A binder for this bacterial MaoC-like domain-containing protein had to solve two chemical problems at once. The site offered a strand with backbone groups available for hydrogen bonding, and beside it a helical surface where nonpolar side chains were mixed with polar and charged ones. An 85-residue minibinder had to cover both without stranding polar groups away from water.

Target sequence: MKTPSFDSLKVGEEIPALITPPVTRHTLALYCGASGDHNPIHVDIDFAKSSGLDDVIAHGMLSTGYLARMITNWVPQSTLRSWKNRFTAMTHIGDIVTCTGKITEKFEEGGEKLVRLELQTNTPQAQTIIAEAVVALE

Starting binder: GKKEFEIKLPKGFLSNKDNENPKPFKSKEEAEKQLKENEKNFSKKQRKKLKKAIERLAKSGIFDDPEYQDIAWAFLLAVLSGFDF

Predicted complex (target, then binder):
């Protein structure tokens, strides 16, 4: 996909969405190793069930990774200037995560042409992340 | 844990200075190369944190699965923001 120019983009325009495979226990095992967060709620089914859950649950940052992939599928990683991220619900085993984004502002700052995006992840049960990103385009 | 975070990124963060779209990290060696090429964008404390994060990613096996290589990028972002996993 070719990087869009600043002038080609419109406020209100949606960027290409990302729909993930279902989250698996294998995904979470890899993420726990990578992050060093070994909370048993993410890796120990017996612990999760003892806590009232049907299965282990994902870290919120896994879905931030999916949002980052949606952005880097659209524009180069080096264009990113800021990221603000709020976790609003949990992602469960078997969930498909839908990542979407919309352009909310175009502006100039510090000699750069900047685009602000409103980003989110959703599962069938809830919105799981609300985020904002700013990217610099030519 | 924290419910939200925010970070600002310097121009050219994790790039080869030409703003080309970088490839996903495919190995510890590639991640270390990217850190070295961008070291001027980071303080000594940030570089130390990033080196430790790259070692953790390497031990996890995440570089061996192309489906998850972009998640390594988001993890490095979070480390720079001070977000505690």
């Amino acid at each position: 996909m070719k990087t869009p120019s600043f002038d080609s983009l419109k406020v209100g325009e949606e960027i290409p969405a990302l729909i993930t495979p279902p989250v698996t226990r294998h995904t979470l095992a890899l993420y726990c190793g990578a992050s060093g967060d070994h909370n048993p709620i993410h890796v120990d089914i017996d612990f999760a069930k003892s806590s009232g859950l049907d299965d282990v649950i994902a870290h919120g940052m896994l879905s931030t990774g999916y949002l980052a992939r949606m952005i880097t599928n659209w524009v180069p990683q080096s264009t990113l200037r800021s990221w603000k991220n709020r976790f609003t619900a949990m992602t469960h085993i078997g969930d498909i995560v839908t990542c979407t984004g919309k352009i909310t502002e175009k502006f100039e700052e510090g000699g750069e042409k900047l685009v602000r995006l409103e980003l989110q992840t959703n599962t069938p049960q809830a919105q799981t992340i609300i985020a904002e990103a700013v990217v610099a385009l030519e | 844990g924290k419910k939200e975070f925010e970070i600002k990124l310097p121009k050219g963060f994790l790039s080869n200075k030409d703003n080309e779209n970088p490839k996903p990290f495919k190995s510890k060696e590639e991640a270390e190369k990217q850190l070295k090429e961008n070291e001027k964008n980071f303080s000594k404390k940030q570089r130390k944190k990033l080196k430790k994060a790259i070692e953790r990613l390497a031990k996890s096996g995440i570089f061996d699965d192309p489906e998850y290589q972009d998640i390594a990028w988001a993890f490095l972002l979070a480390v720079l923001s001070g977000f505690d996993f």

All structures and binding changes here came from computational prediction, not from experiment.

In the starting model, the binder's first strand paired with target Arg81, Trp83, Asn85 and Phe87, while its second and third helices lay against the target's helices. Below, residues belong to the binder unless assigned to the target, and each mutant is compared with the parent sequence, the best design up to that point.

## Mutant 1

K3L/F5Y/F83M/F85D was predicted to be neutral. Leu3 kept the backbone hydrogen bond to target Phe87. Tyr5 preserved the strand pairing and still met target Phe87, but gave up Phe5's packing with target Met61, Trp83 and Asn85. Loop positions 83 and 85 also let go of target Met61. A new hydrogen bond from Arg56 to the target Gly33 backbone may have partly compensated.

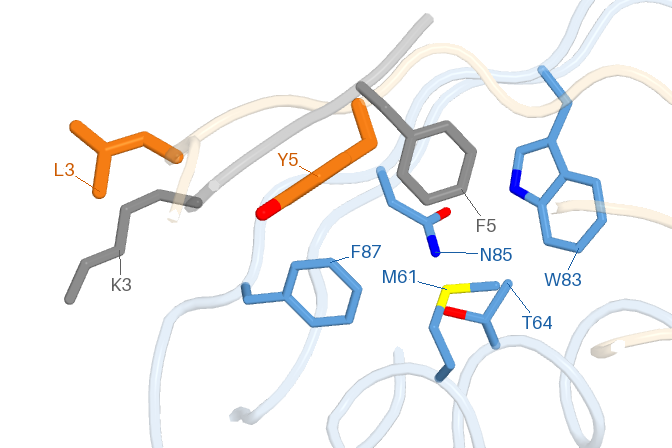
F5Y and K3L near target Met61, Trp83, Asn85 and Phe87, with old side chains gray, new ones orange and target residues blue. Throughout, dashed lines are the polar contacts of just the one model drawn; the discussion ignores those that don't recur across predictions.

## Mutant 2

With F5L/E6L/F13L/W73T, predicted affinity decreased. The model could not place this binder reliably. Phe5 had been nestled among target Met61, Trp83 and Phe87, and Glu6 had lain against target Lys84. A smaller leucine at 5 might have underfilled that space, though no mutation was tested alone.

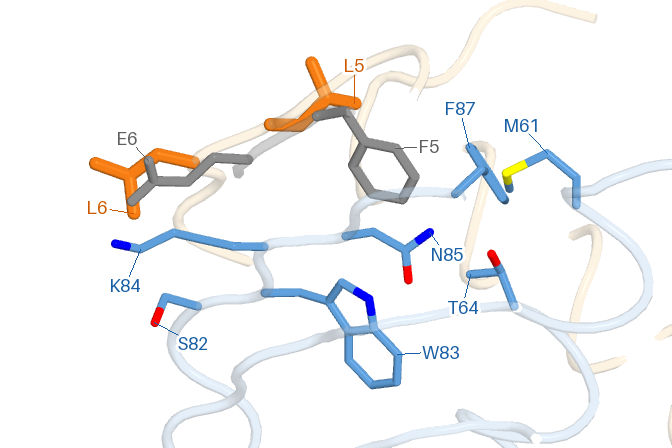
F5L and E6L beside target Met61, Trp83, Lys84 and Phe87.

## Mutant 3

D84H left predicted affinity essentially unchanged. Neither side chain at this loop position made a lasting target contact, which probably explained why removing the charge mattered little.

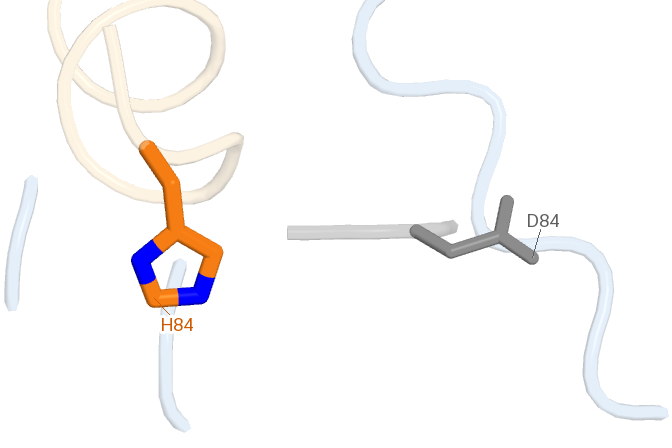
D84H, with the old binder overlaid on the new pose and no target residue close enough to draw.

## Mutant 4

E4I/F5Y/E20D/I71A was predicted to be strongly deleterious. No dependable complex emerged. In the parent sequence, Glu4 had rested against target Arg86, and Ile71, in the third helix, against target Tyr31. Since F5Y had appeared in a neutral mutant, losing the acid at 4 or the nonpolar bulk at 71 seemed likelier causes.

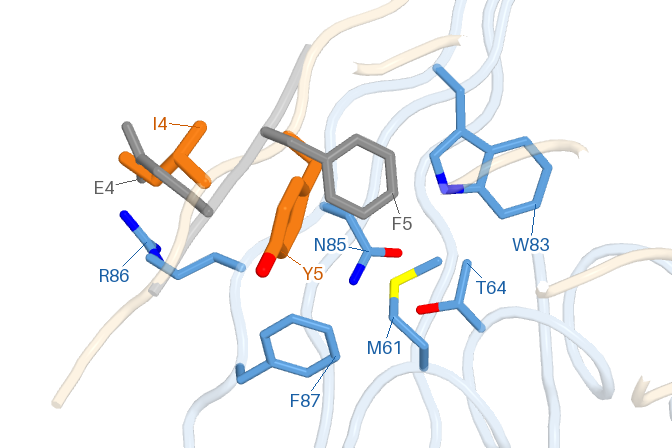
F5Y and E4I with target Trp83, Asn85, Arg86 and Phe87.

## Mutant 5

Predicted affinity fell with S60A/P66R/A74F/L77D. The binding mode became uncertain. Ser60 had touched target Gly33 and Ala34, while Ala74 had only grazed target Gly65 and Ala68. A phenyl ring at 74 may have crowded that helix, or Asp77 may have brought charge into nonpolar surroundings.

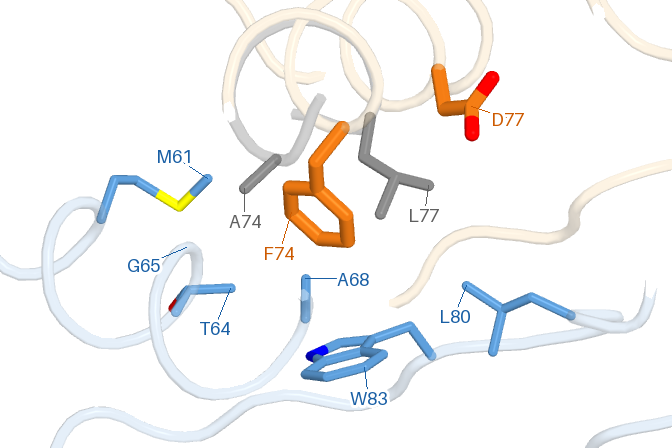
A74F and L77D near target Met61, Thr64, Gly65 and Ala68.

## Mutant 6

K8Y/K11E/E67Y/F75L was predicted to be deleterious. Lys11 had contacted target Arg81, and Phe75 had covered target Ala34 and Ser35; the other two positions were peripheral. With no trustworthy model of the new complex, the contacts could not explain the loss.

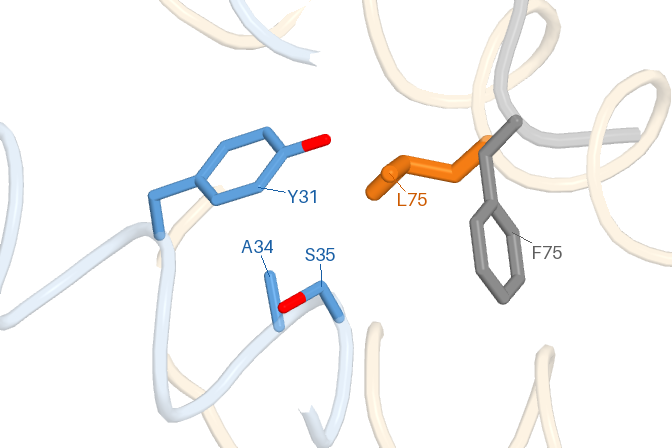
F75L beside target Tyr31, Ala34 and Ser35.

## Mutant 7

P10L alone lowered predicted affinity. Pro10 had no persistent target contact, yet replacing it left the pose unresolved. Proline restricts the backbone, so it may have shaped the loop leaving the paired strand.

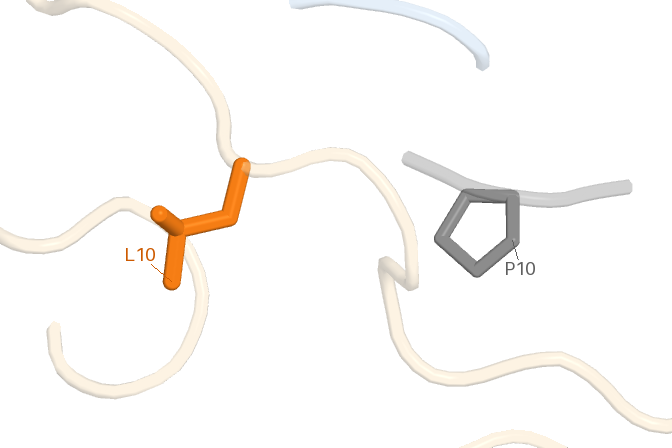
P10L laid onto the earlier design's pose, with no target residue near enough to draw.

## Mutant 8

I7V/W73Y/F75V/D84H was predicted to be strongly beneficial. Trp73 had only brushed target Gln77, whereas Tyr73 lay against target Ala68, Arg69 and Thr72 and hydrogen-bonded to target Thr72 and Gln77. Val75 kept target Ala34 and Ser35 and added target Tyr31. Val7 retained its backbone bond to target Trp83 but lost the packing, and His84 remained uninvolved.

Smaller side chains at 73 and 75 plausibly seated the third helix better, since Gln69, Asp70 and Ile71 also gained contacts, but the credit could not be divided. This became the parent sequence.

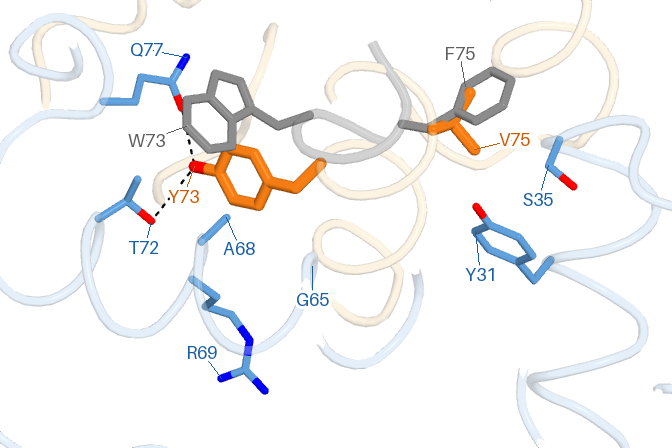
W73Y and F75V with target Tyr31, Ser35, Ala68, Arg69, Thr72 and Gln77.

## Mutant 9

For N16Y/Y68T/D70K/I71W, predicted affinity decreased sharply. Lys70 lost Asp70's salt bridge and put a positive charge near its former partner, target Arg69. Trp71 reached beyond target Leu30 and Tyr31 to target Thr27 and Leu62, but Tyr73 lost its hydrogen bond to target Thr72. Charge repulsion and crowding probably outweighed the added packing.

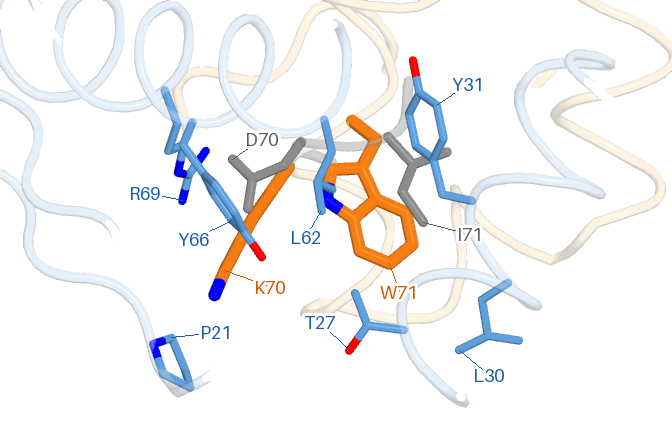
I71W and D70K among target Thr27, Leu30, Tyr31, Tyr66 and Arg69.

## Mutant 10

N16V/R56K/Y73F/F83Y was predicted to be deleterious. Lacking the hydroxyl, Phe73 made neither of Tyr73's hydrogen bonds, although it packed with target Ala68, Gln77 and Leu80. In the second helix, Arg56 had spanned target Ala34, Ser35 and Gly36, while Lys56 reached only target Ala34. Tyr83 kept its predecessor's contacts. Lysine's reduced coverage or a wholly nonpolar ring at 73 could have been responsible.

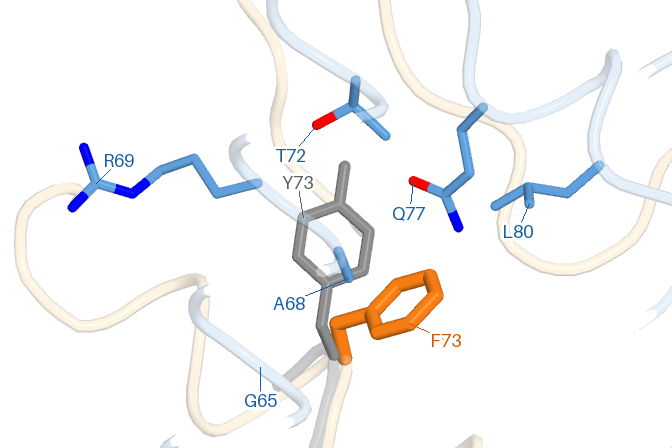
Y73F beside target Ala68, Arg69, Thr72, Gln77 and Leu80.

## Mutant 11

A large drop in predicted affinity followed V7Y/R56H/D70H/V75D. The binder could no longer be positioned with confidence. The mutations removed the acid facing target Arg69, shortened Arg56, enlarged a strand residue, and put a carboxylate where valine had met target Tyr31 and Ala34. Any of these might have contributed.

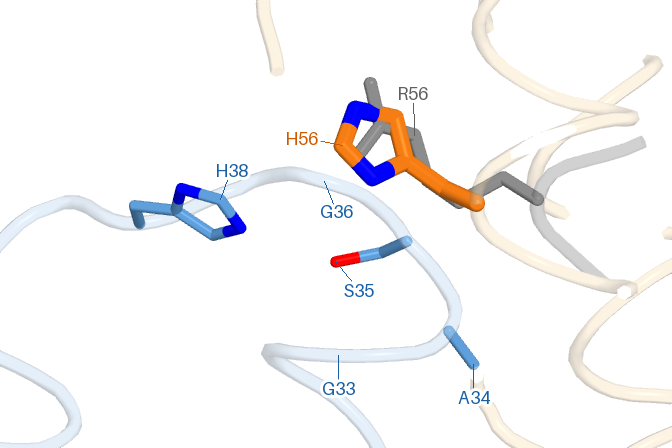
R56H near target Gly33, Ala34, Ser35 and Gly36.

## Mutant 12

S60E was predicted to be neutral. Glu60 added target Gly33 to Ser60's contact with target Ala34, while Arg56 lost target Gly36. The position apparently had room for a longer, charged side chain but gained nothing from it.

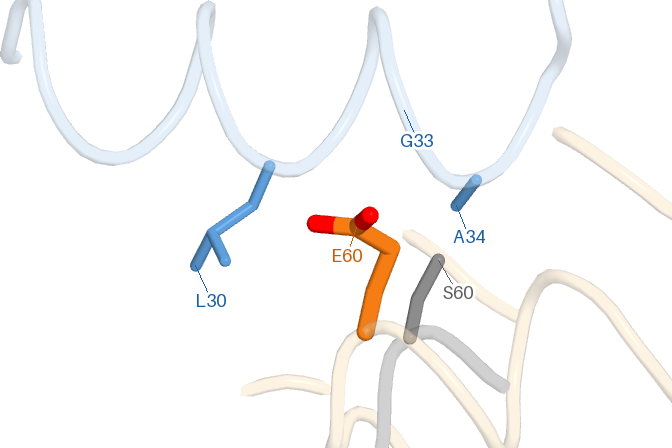
S60E with target Leu30, Gly33 and Ala34.

## Mutant 13

Predicted affinity decreased greatly with K3V/V75F/F83M/F85M. Val3 lost the backbone bond to target Phe87, and Leu9 lost its bond to target Arg81, loosening both ends of the paired strand. Met83 kept target Met61 but not target Phe87, and Met85 touched target Gly36. Phe75 met the same residues as valine, so any cost there presumably came from its bulk.

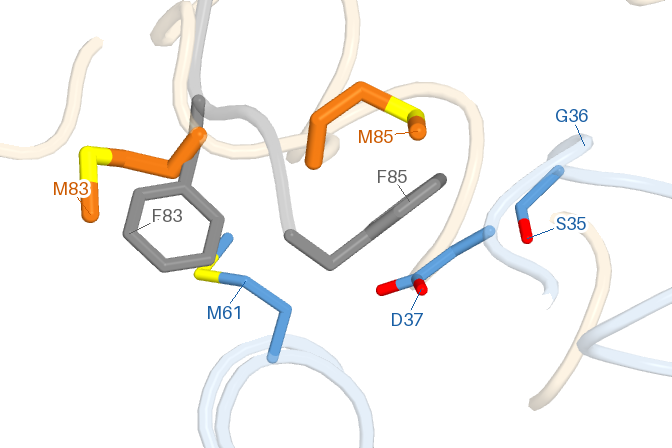
F85M and F83M near target Ser35, Gly36, Asp37 and Met61, with the old binder overlaid on the new pose.

## Mutant 14

F5S/S15N/Y68H/A74D was predicted to be strongly deleterious. Ser5 kept none of Phe5's contacts, and the binder shifted, losing neighboring strand interactions too. Asp74 abandoned Ala74's partners, target Tyr31 and Met61, for a salt bridge with target Arg69. That ion pair apparently could not make up for the lost nonpolar packing and strand pairing.

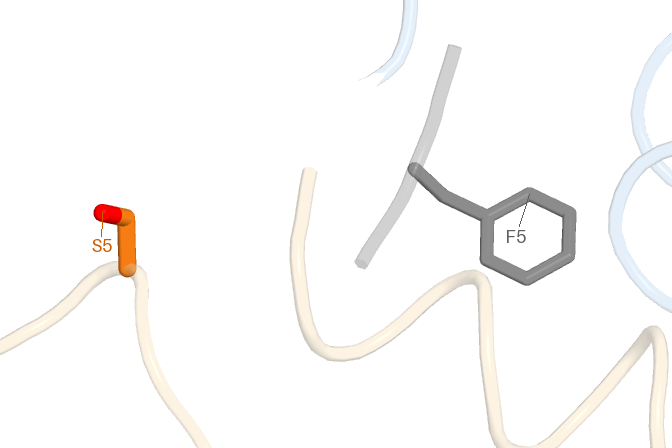
F5S, with the old binder laid onto the new pose and no target residue within drawing range.

## Mutant 15

L57M increased predicted affinity. Leu57, in the second helix, had scarcely reached target Ala34, whereas the longer, flexible methionine settled against it. Ser60 and Ile62 gained contacts nearby, and Phe85 formed a backbone hydrogen bond with target Gly60, although Phe83 lost target Met61. The gain belonged to this one mutation, probably through a closer fit, and it entered the parent sequence.

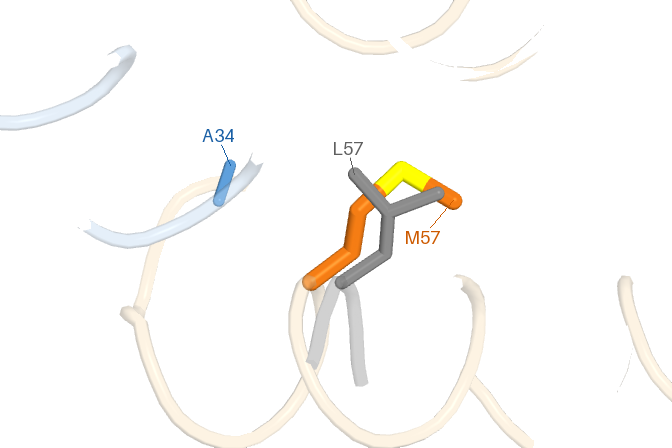
L57M next to target Ala34.

## Mutant 16

N19V was predicted to be neutral. Asn19, in a loop, had touched target Pro76 and hydrogen-bonded to target Ser78, and valine did neither. Those contacts seemed to be worth little, perhaps because water could replace them.

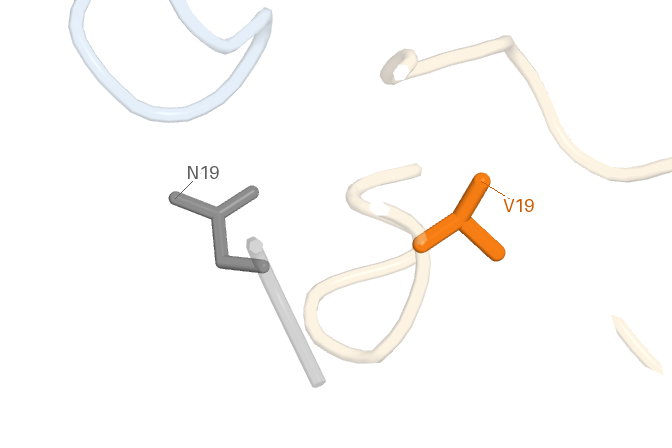
N19V, with the old binder superposed on the new pose and no target residue close enough to show.

## Mutant 17

K17Y/Q69E/Y73N/F83I was predicted to be beneficial. Tyr17 reached target Thr72, where Lys17 had made no lasting contact, and Ile83 exchanged target Phe87 for target Met61. Glu69 only skimmed target Arg69. Asn73 kept target Ala68 but gave up both of tyrosine's hydrogen bonds, so those were not essential. New packing, including Leu9 against target Trp83, may have compensated, though no single mutation could be credited. All four were kept.

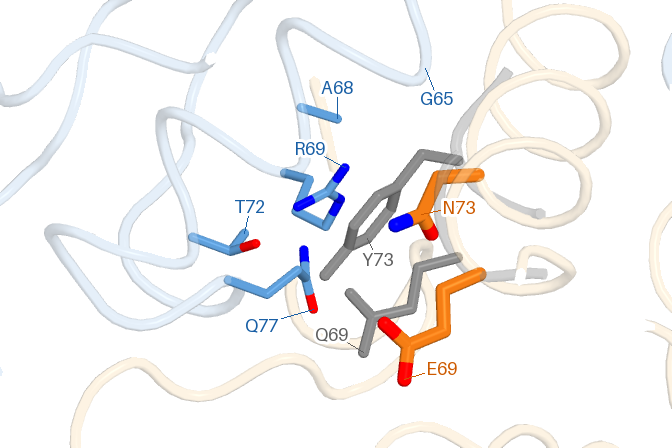
Y73N and Q69E with target Gly65, Ala68, Arg69, Thr72 and Gln77.

## What this target wanted

Mutant 17 was the best design overall, with predicted affinity far above the starting binder's. It carried I7V/K17Y/L57M/Q69E/W73N/F75V/F83I/D84H.

Final binder: GKKEFEVKLPKGFLSNYDNENPKPFKSKEEAEKQLKENEKNFSKKQRKKLKKAIERMAKSGIFDDPEYEDIANAVLLAVLSGIHF

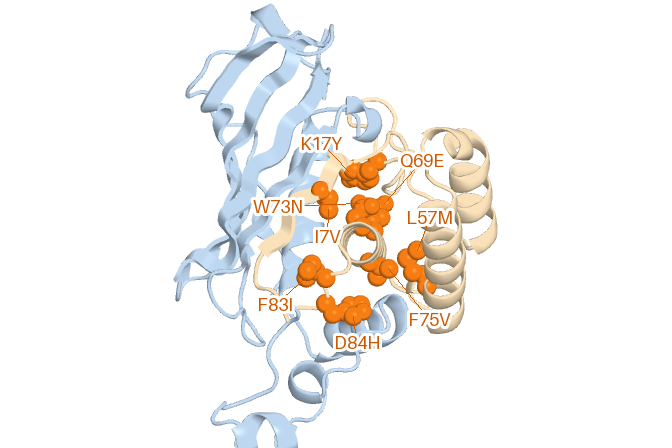
The final complex, with the target pale blue, the binder pale orange and side chains differing from the start as orange spheres.

The predictions favored backbone pairing from binder positions 3, 5, 7 and 9 to the target strand, with an aromatic at 5 near target Met61, Trp83 and Phe87, and proline at 10. Along the third helix they favored Asp70 opposite target Arg69, and modest nonpolar side chains, Ile71, Ala74 and Val75, around target Tyr31. Position 73 did best with the polar residues tyrosine or asparagine. Near target Ala34, Arg56 and Met57 were preferred, although Met57's direct contact did not persist in the final model.

Single mutations at 19, 60 and 84 made little predicted difference. The predictions argued against replacing Pro10 and, less directly because mutations came in groups, against shrinking Phe5, removing the acid at 70, or placing bulky rings or carboxylates at 74 and 75.